Mutational analysis of an antibody Fv designed against an Archangium DUF3224 protein

The target is a DUF3224 domain-containing protein from Archangium, possibly a single domain of it: METTREVKAVFSISGWDEQPYAETDGVKLAKARYTKSYRGDLEGASVTESLMVYCTEGSATFVELERFEGRVLGRSGSFVIHSEGEYRAGFADSRGHIVPGTGTGELRTLTGETPYRAGHAPEHPVVFRLAFT

The starting Fv, numbered sequentially along each of its VH and VL chains, is: VH: EVQLVQSGAEVKKPGESLKISCKGSGYISIFDFDGWVRQMPGKGLEWMGVIYIYDSDIRYSPSFQGQVTISADKSISTAYLQWSSLKASDTAMYYCARGGPGGSDDNIRHAMKVWGKGTTVTVSS VL: QSVLTQPPSASGTPGQRVTISCSGSSSNIGRFDVYWYQQLPGTAPKLFIYRNNNRLSGVPDRFSGSKSGTSASLAISGLRSEDEADYYCAAWDSSLDLWVFGTGTKVTVL

All structures and mutational effects are inferred from computed models, not measured.

In round 1, VH Asn107Asp comes out level with the starting design in the prediction. Either side chain in this CDR-H3 position only grazes target Ser14 and Gly15. Neighboring VH Asp106 gains hydrogen bonds to the backbone of target Gly15 and Trp16, with no net benefit, and the starting design remains the incumbent.

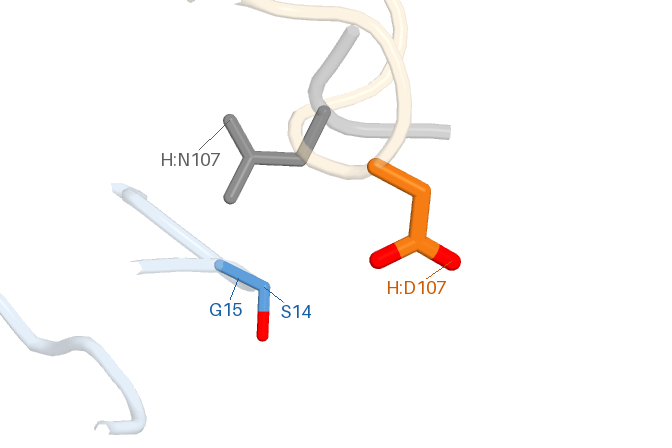
VH Asn107Asp near target Ser14 and Gly15, with the old binder laid onto the new pose, the old side chain gray, the new one orange and target residues blue. These views use one predicted model apiece and draw its polar contacts as dashes; the text follows the consensus of the predictions, so the two can differ.

Round 2 tests VH Tyr52Ser, which scores below the incumbent. The CDR-H2 tyrosine rests against target His120, whereas serine hardly reaches it, and VH Asp55 loses its hydrogen bond to target Tyr87. New contacts from CDR-H1 apparently cannot replace the ring.

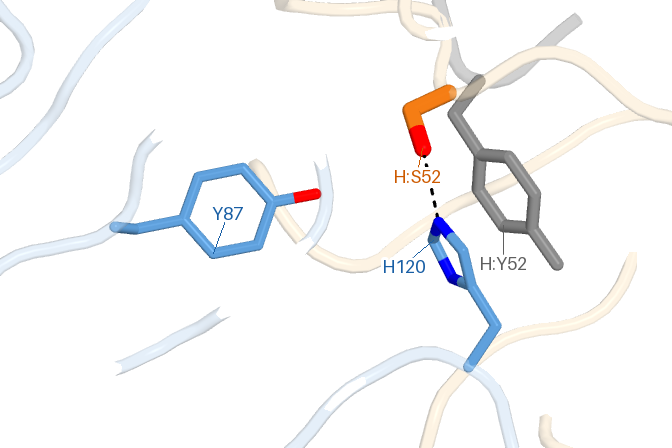
VH Tyr52Ser with target Tyr87 and His120.

VH Phe31Tyr + VH Arg59Phe + VH Asn107Met comes out behind in round 3. VH Tyr31 keeps the CDR-H1 contact with target Trp16, VH Phe59 moves closer to target His120 than the arginine does, and VH Met107 stays peripheral. These contacts do not explain the decline.

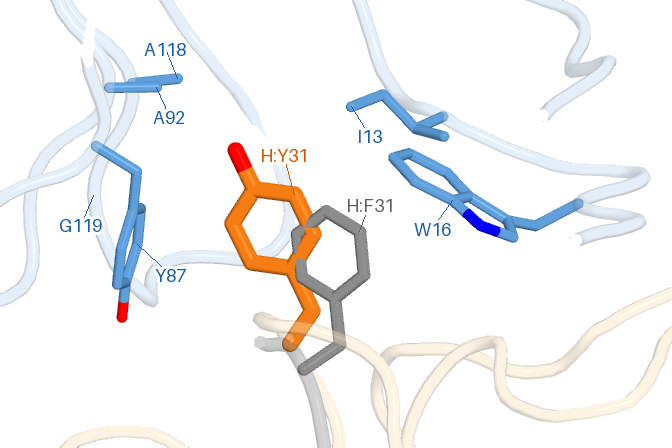
VH Phe31Tyr among target Ile13, Trp16 and Tyr87.

In round 4, VH Tyr54Phe + VH Arg109Ile scores above the incumbent. VH Phe54 gives up the hydroxyl's hydrogen bonds to the backbone of target Cys55 and Ser59, but still lies against target Tyr54, Gly58 and Ser59 and adds Tyr87. In CDR-H3, VH Ile109 settles against target Ile13, which the arginine only skims. Both changes plausibly suit nonpolar surfaces, although their contributions cannot be separated. The pair is carried forward.

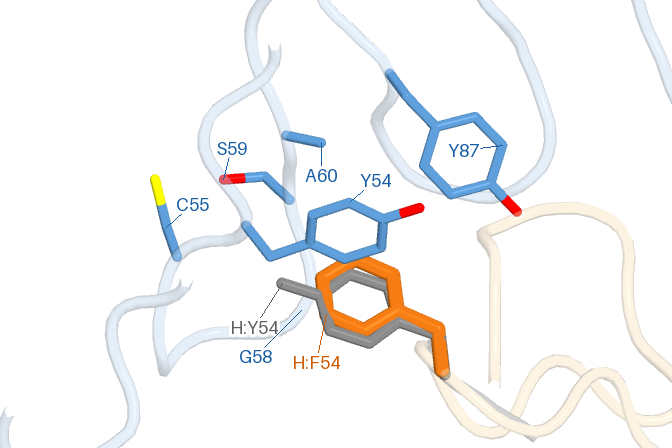
VH Tyr54Phe with target Tyr54, Cys55, Gly58, Ser59 and Tyr87.

Round 5 combines VH Tyr52Gln + VH Ile109Val + VL Arg51Tyr and falls far behind in the prediction. Glutamine still meets target His120, but without a ring, and the shorter valine largely withdraws from target Ile13. VL Tyr51, in CDR-L2, gains a hydrogen bond to target Ser12, while VL Asp33 comes close to the like-charged target Glu123. CDR-H1 also loses contacts, so several causes are possible.

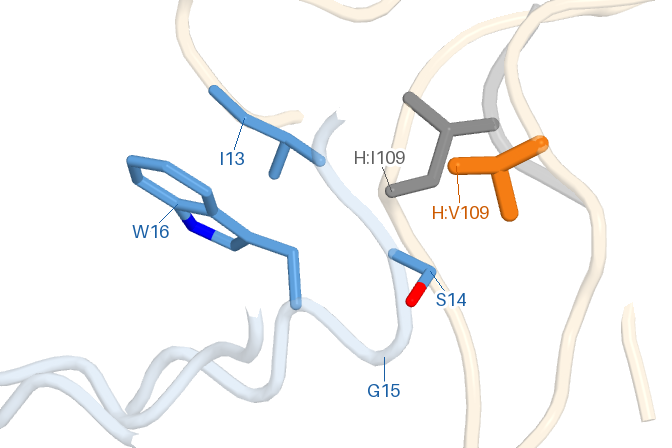
VH Ile109Val beside target Ile13, Ser14, Gly15 and Trp16.

VH Ser29Ile, in round 6, scores about the same as the incumbent. Isoleucine turns this CDR-H1 position's marginal contacts with target Trp16 and Glu18 into closer packing, and VH Asp57 and VH His110 gain hydrogen bonds. The additions bring no evident advantage, and the mutation is not kept.

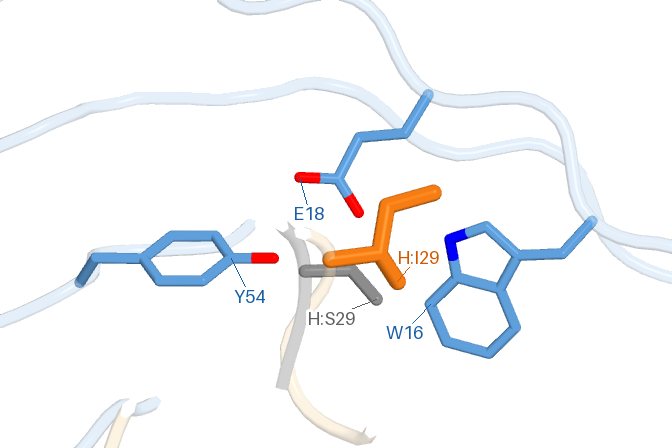
VH Ser29Ile with target Trp16, Glu18 and Tyr54.

In round 7, VH Tyr52Thr + VL Trp92Lys scores far below the incumbent. The CDR-L3 tryptophan spans target His120, Ala121 and Pro122, whereas lysine retains only Pro122, which VH His110 no longer contacts. Threonine still reaches target His120. Removing both aromatic rings from this loop probably costs broad, flat packing, though the share of each is unknown.

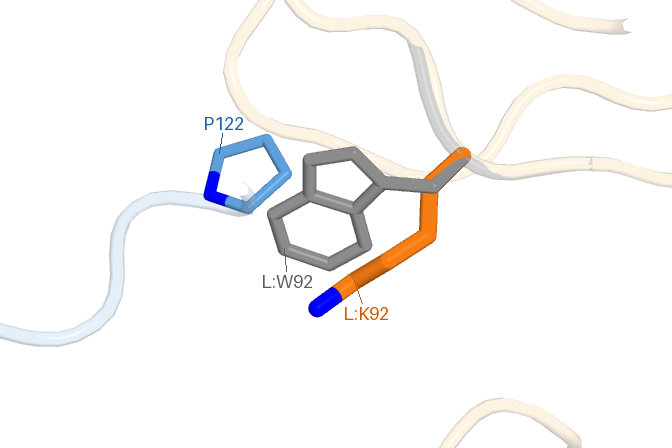
VL Trp92Lys near target Pro122, with the old binder laid onto the new pose.

Round 8 introduces VH Ile30Pro, which comes out behind. The CDR-H1 isoleucine lies against target Tyr54 and Tyr87 and hydrogen-bonds to Tyr54 through its backbone. Proline, which lacks an amide hydrogen and restricts the backbone, loses these contacts and meets target Trp16 instead. The pose shifts and VH Tyr27 leaves target Glu18 and Pro20, suggesting that the loop depends on its original conformation.

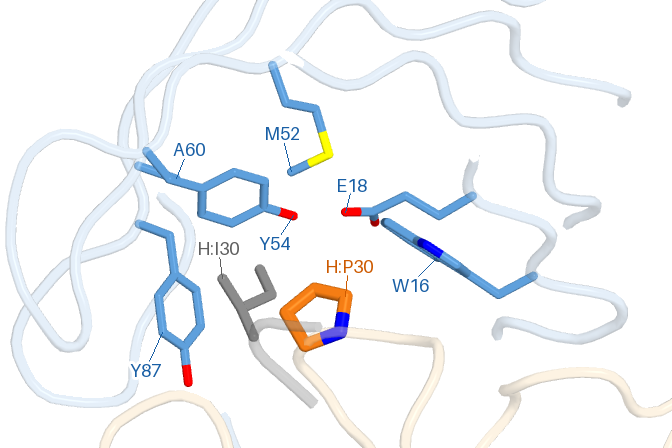
VH Ile30Pro among target Trp16, Tyr54 and Tyr87.

VH Tyr52Ile scores below the incumbent in round 9. Isoleucine maintains contact with target His120, so the loss is not simply one of reach. A branched aliphatic group may fit the imidazole less well than the tyrosine ring does.

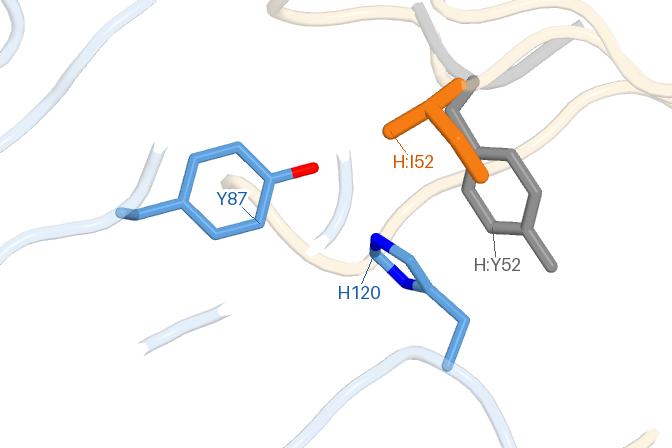
VH Tyr52Ile with target Tyr87 and His120.

In round 10, VH Ile28Pro + VH Arg59Leu comes out behind in the prediction. Proline removes the backbone hydrogen bond from VH Ile28 to target Lys28, and VH Tyr27 again loses target Glu18 and Pro20. Leucine, like arginine, only brushes target His120. Disruption of CDR-H1 is the likelier cause, but it is not tested alone.

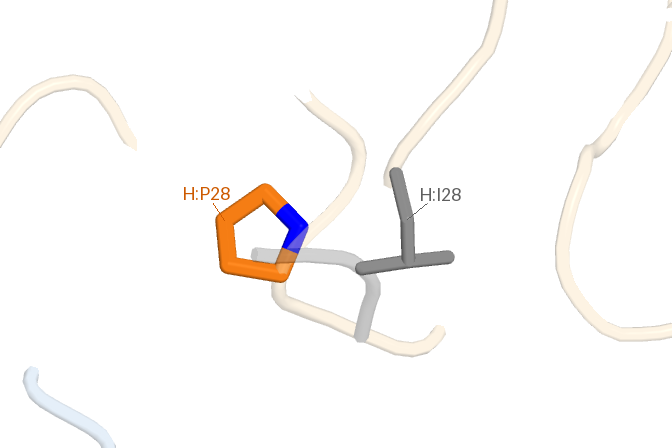
VH Ile28Pro, with no target residue close enough to be drawn.

Round 11 tests VH Ile30Leu + VH Tyr52Glu + VH Asn107Ile, which scores below the incumbent. Leucine preserves the isoleucine's contacts and adds target Ala60, while VH Ile107 loosens the contact with target Ser14. Glutamate forms hydrogen bonds to target Tyr87 and His120, but VH Phe54 loses Tyr87 and VL Asp33 again approaches target Glu123. The new polar contacts do not rescue the combination.

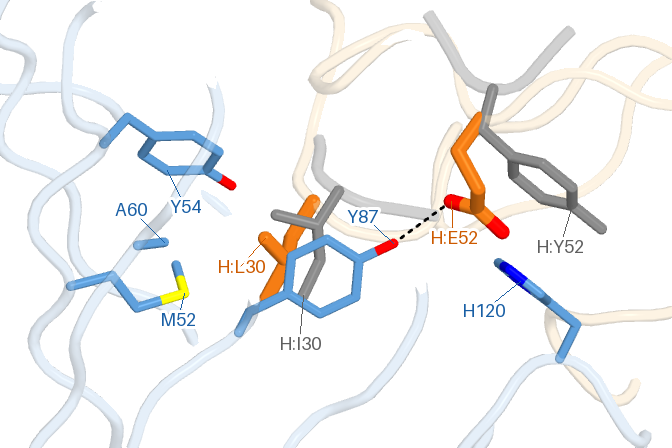
VH Ile30Leu and VH Tyr52Glu with target Tyr54, Ala60, Tyr87 and His120.

In round 12, VH Asp106Lys comes out ahead. The CDR-H3 aspartate has only a glancing contact with target Ser14, whereas lysine forms a salt bridge with target Asp17 and a main-chain hydrogen bond with target Trp16. Reversing the charge plausibly suits this acidic stretch of strand. The variant becomes the incumbent.

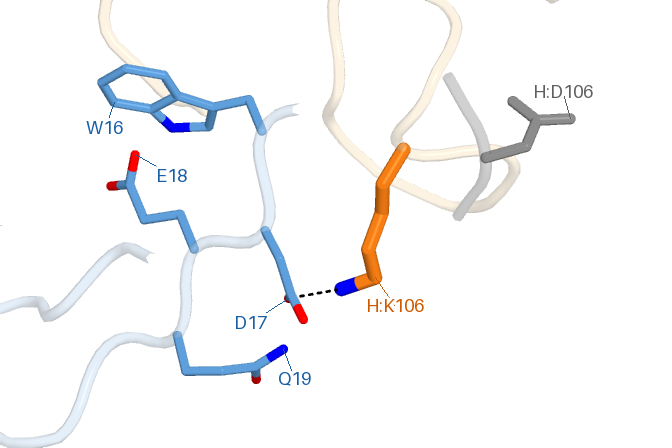
VH Asp106Lys near target Trp16, Asp17 and Glu18, with the old binder laid onto the new pose.

VH Ile30Phe + VH Arg59Ser + VH Ile109Ala falls behind in round 13. Phenylalanine keeps target Tyr54 and Tyr87 and adds Trp16, while serine gives up the arginine's faint contacts. VH Ile109, which by now covers target Ile13, Gly15 and Trp16, retains only Ile13 as alanine, and VH Phe31 loses Ile13. Thinner coverage of this hydrophobic patch may contribute.

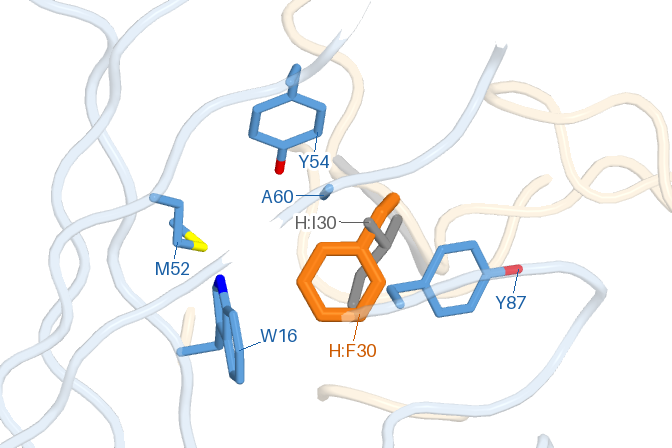
VH Ile30Phe with target Trp16, Met52, Tyr54 and Tyr87.

Round 14 combines VH Asp57Tyr + VH Asn107Asp + VH Lys113His and scores above the incumbent. The CDR-H2 tyrosine lies across target Ala89, Gly90 and His120, which the aspartate scarcely reaches. VH Asp107 remains peripheral, and VH position 113 has no stable target contact before or after. Elsewhere, VH Phe54 gains target Ala60 and VL Arg31 forms a salt bridge with target Glu123. The new ring is a plausible contributor but is not isolated, and all three mutations are carried forward.

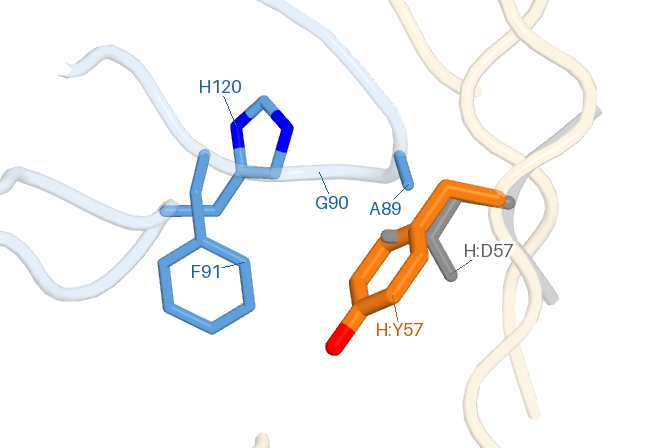
VH Asp57Tyr with target Ala89, Gly90, Phe91 and His120.

In round 15, VH Lys106Tyr comes out roughly even with the incumbent. Tyrosine abandons the lysine's contacts with target Trp16 and Asp17, and VH Ile109 and VH Phe31 lose some packing. The contacts do not explain the tie, which suggests that the gain in round 12 may owe more to removing aspartate than to forming a salt bridge. Lysine is retained.

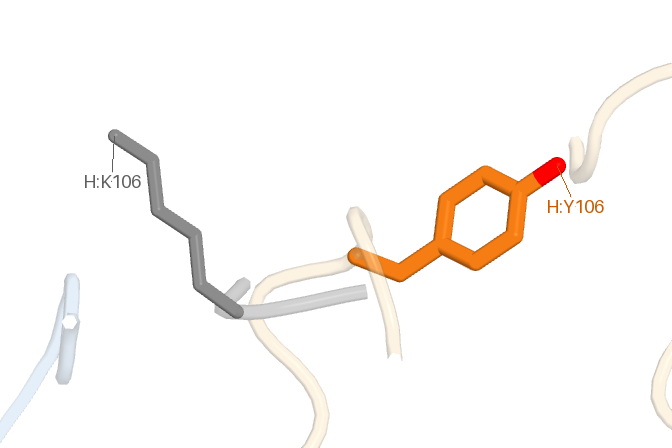
VH Lys106Tyr, with the old binder laid onto the new pose and no target residue close enough to be drawn.

VH Tyr27Arg scores below the incumbent in round 16. The CDR-H1 tyrosine rests against target Glu18, Pro20 and Lys28 and hydrogen-bonds to both charged residues. Arginine keeps only Pro20 and a hydrogen bond to the Glu18 backbone. A neutral ring probably fits between opposite charges better than a cation does.

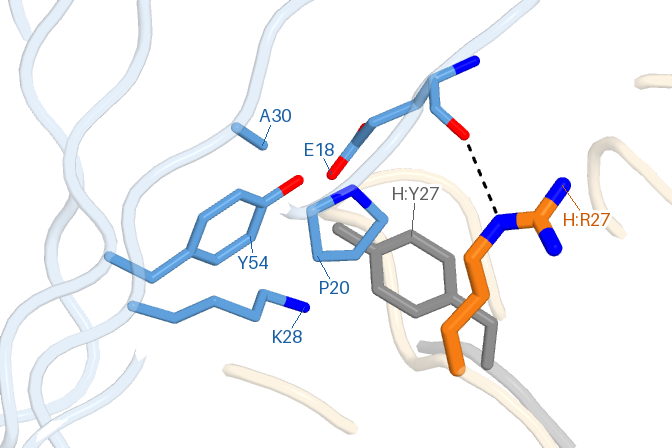
VH Tyr27Arg with target Glu18, Pro20 and Lys28.

In round 17, VH Tyr52His comes out behind in the prediction. Histidine still contacts target His120, so the contacts alone do not account for the result. Its smaller, more polar ring appears to be an incomplete substitute for tyrosine.

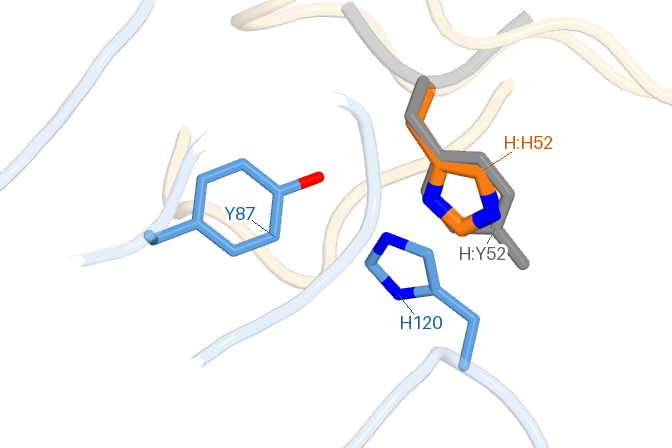
VH Tyr52His with target Tyr87 and His120.

The best design is the incumbent from round 14, which scores far above the start and has a confidently predicted interface. It carries VH Tyr54Phe + Asp57Tyr + Asp106Lys + Asn107Asp + Arg109Ile + Lys113His, with VL unchanged.

Its sequence is: VH: EVQLVQSGAEVKKPGESLKISCKGSGYISIFDFDGWVRQMPGKGLEWMGVIYIFDSYIRYSPSFQGQVTISADKSISTAYLQWSSLKASDTAMYYCARGGPGGSDKDIIHAMHVWGKGTTVTVSS VL: QSVLTQPPSASGTPGQRVTISCSGSSSNIGRFDVYWYQQLPGTAPKLFIYRNNNRLSGVPDRFSGSKSGTSASLAISGLRSEDEADYYCAAWDSSLDLWVFGTGTKVTVL

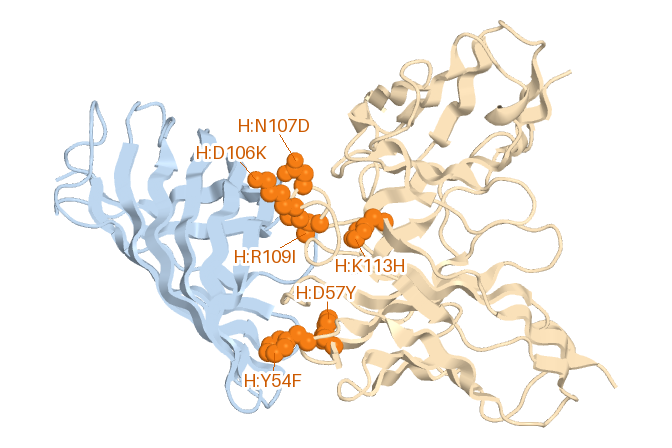
The final complex, with the target pale blue, the binder pale orange and side chains that differ from the start shown as orange spheres.

The predictions favor aromatic coverage of the target's His120 to Pro122 loop, supplied by VH Tyr52, VH Tyr57 and VL Trp92, with VL Arg31 and VL Phe32 at neighboring Glu123. The evidence is strongest for VH Tyr52, since serine, isoleucine and histidine each fall behind on their own. Around target Tyr54 and Tyr87, the favored design places nonpolar VH Ile30 and VH Phe54 alongside hydrogen-bonding VH Asp55. Target Ile13 and Trp16 are covered by hydrophobic VH Phe31 and VH Ile109, and target Glu18, Pro20 and Lys28 by the neutral ring of VH Tyr27. Near target Asp17, lysine or tyrosine at VH 106 is preferred to aspartate.

The predictions disfavor proline in CDR-H1, where VH Ile28 and VH Ile30 make backbone hydrogen bonds, and arginine at VH 27. With less certainty, they also argue against shortening VH Ile109, replacing VL Trp92 with lysine, or bringing an acidic side chain close to target Glu123.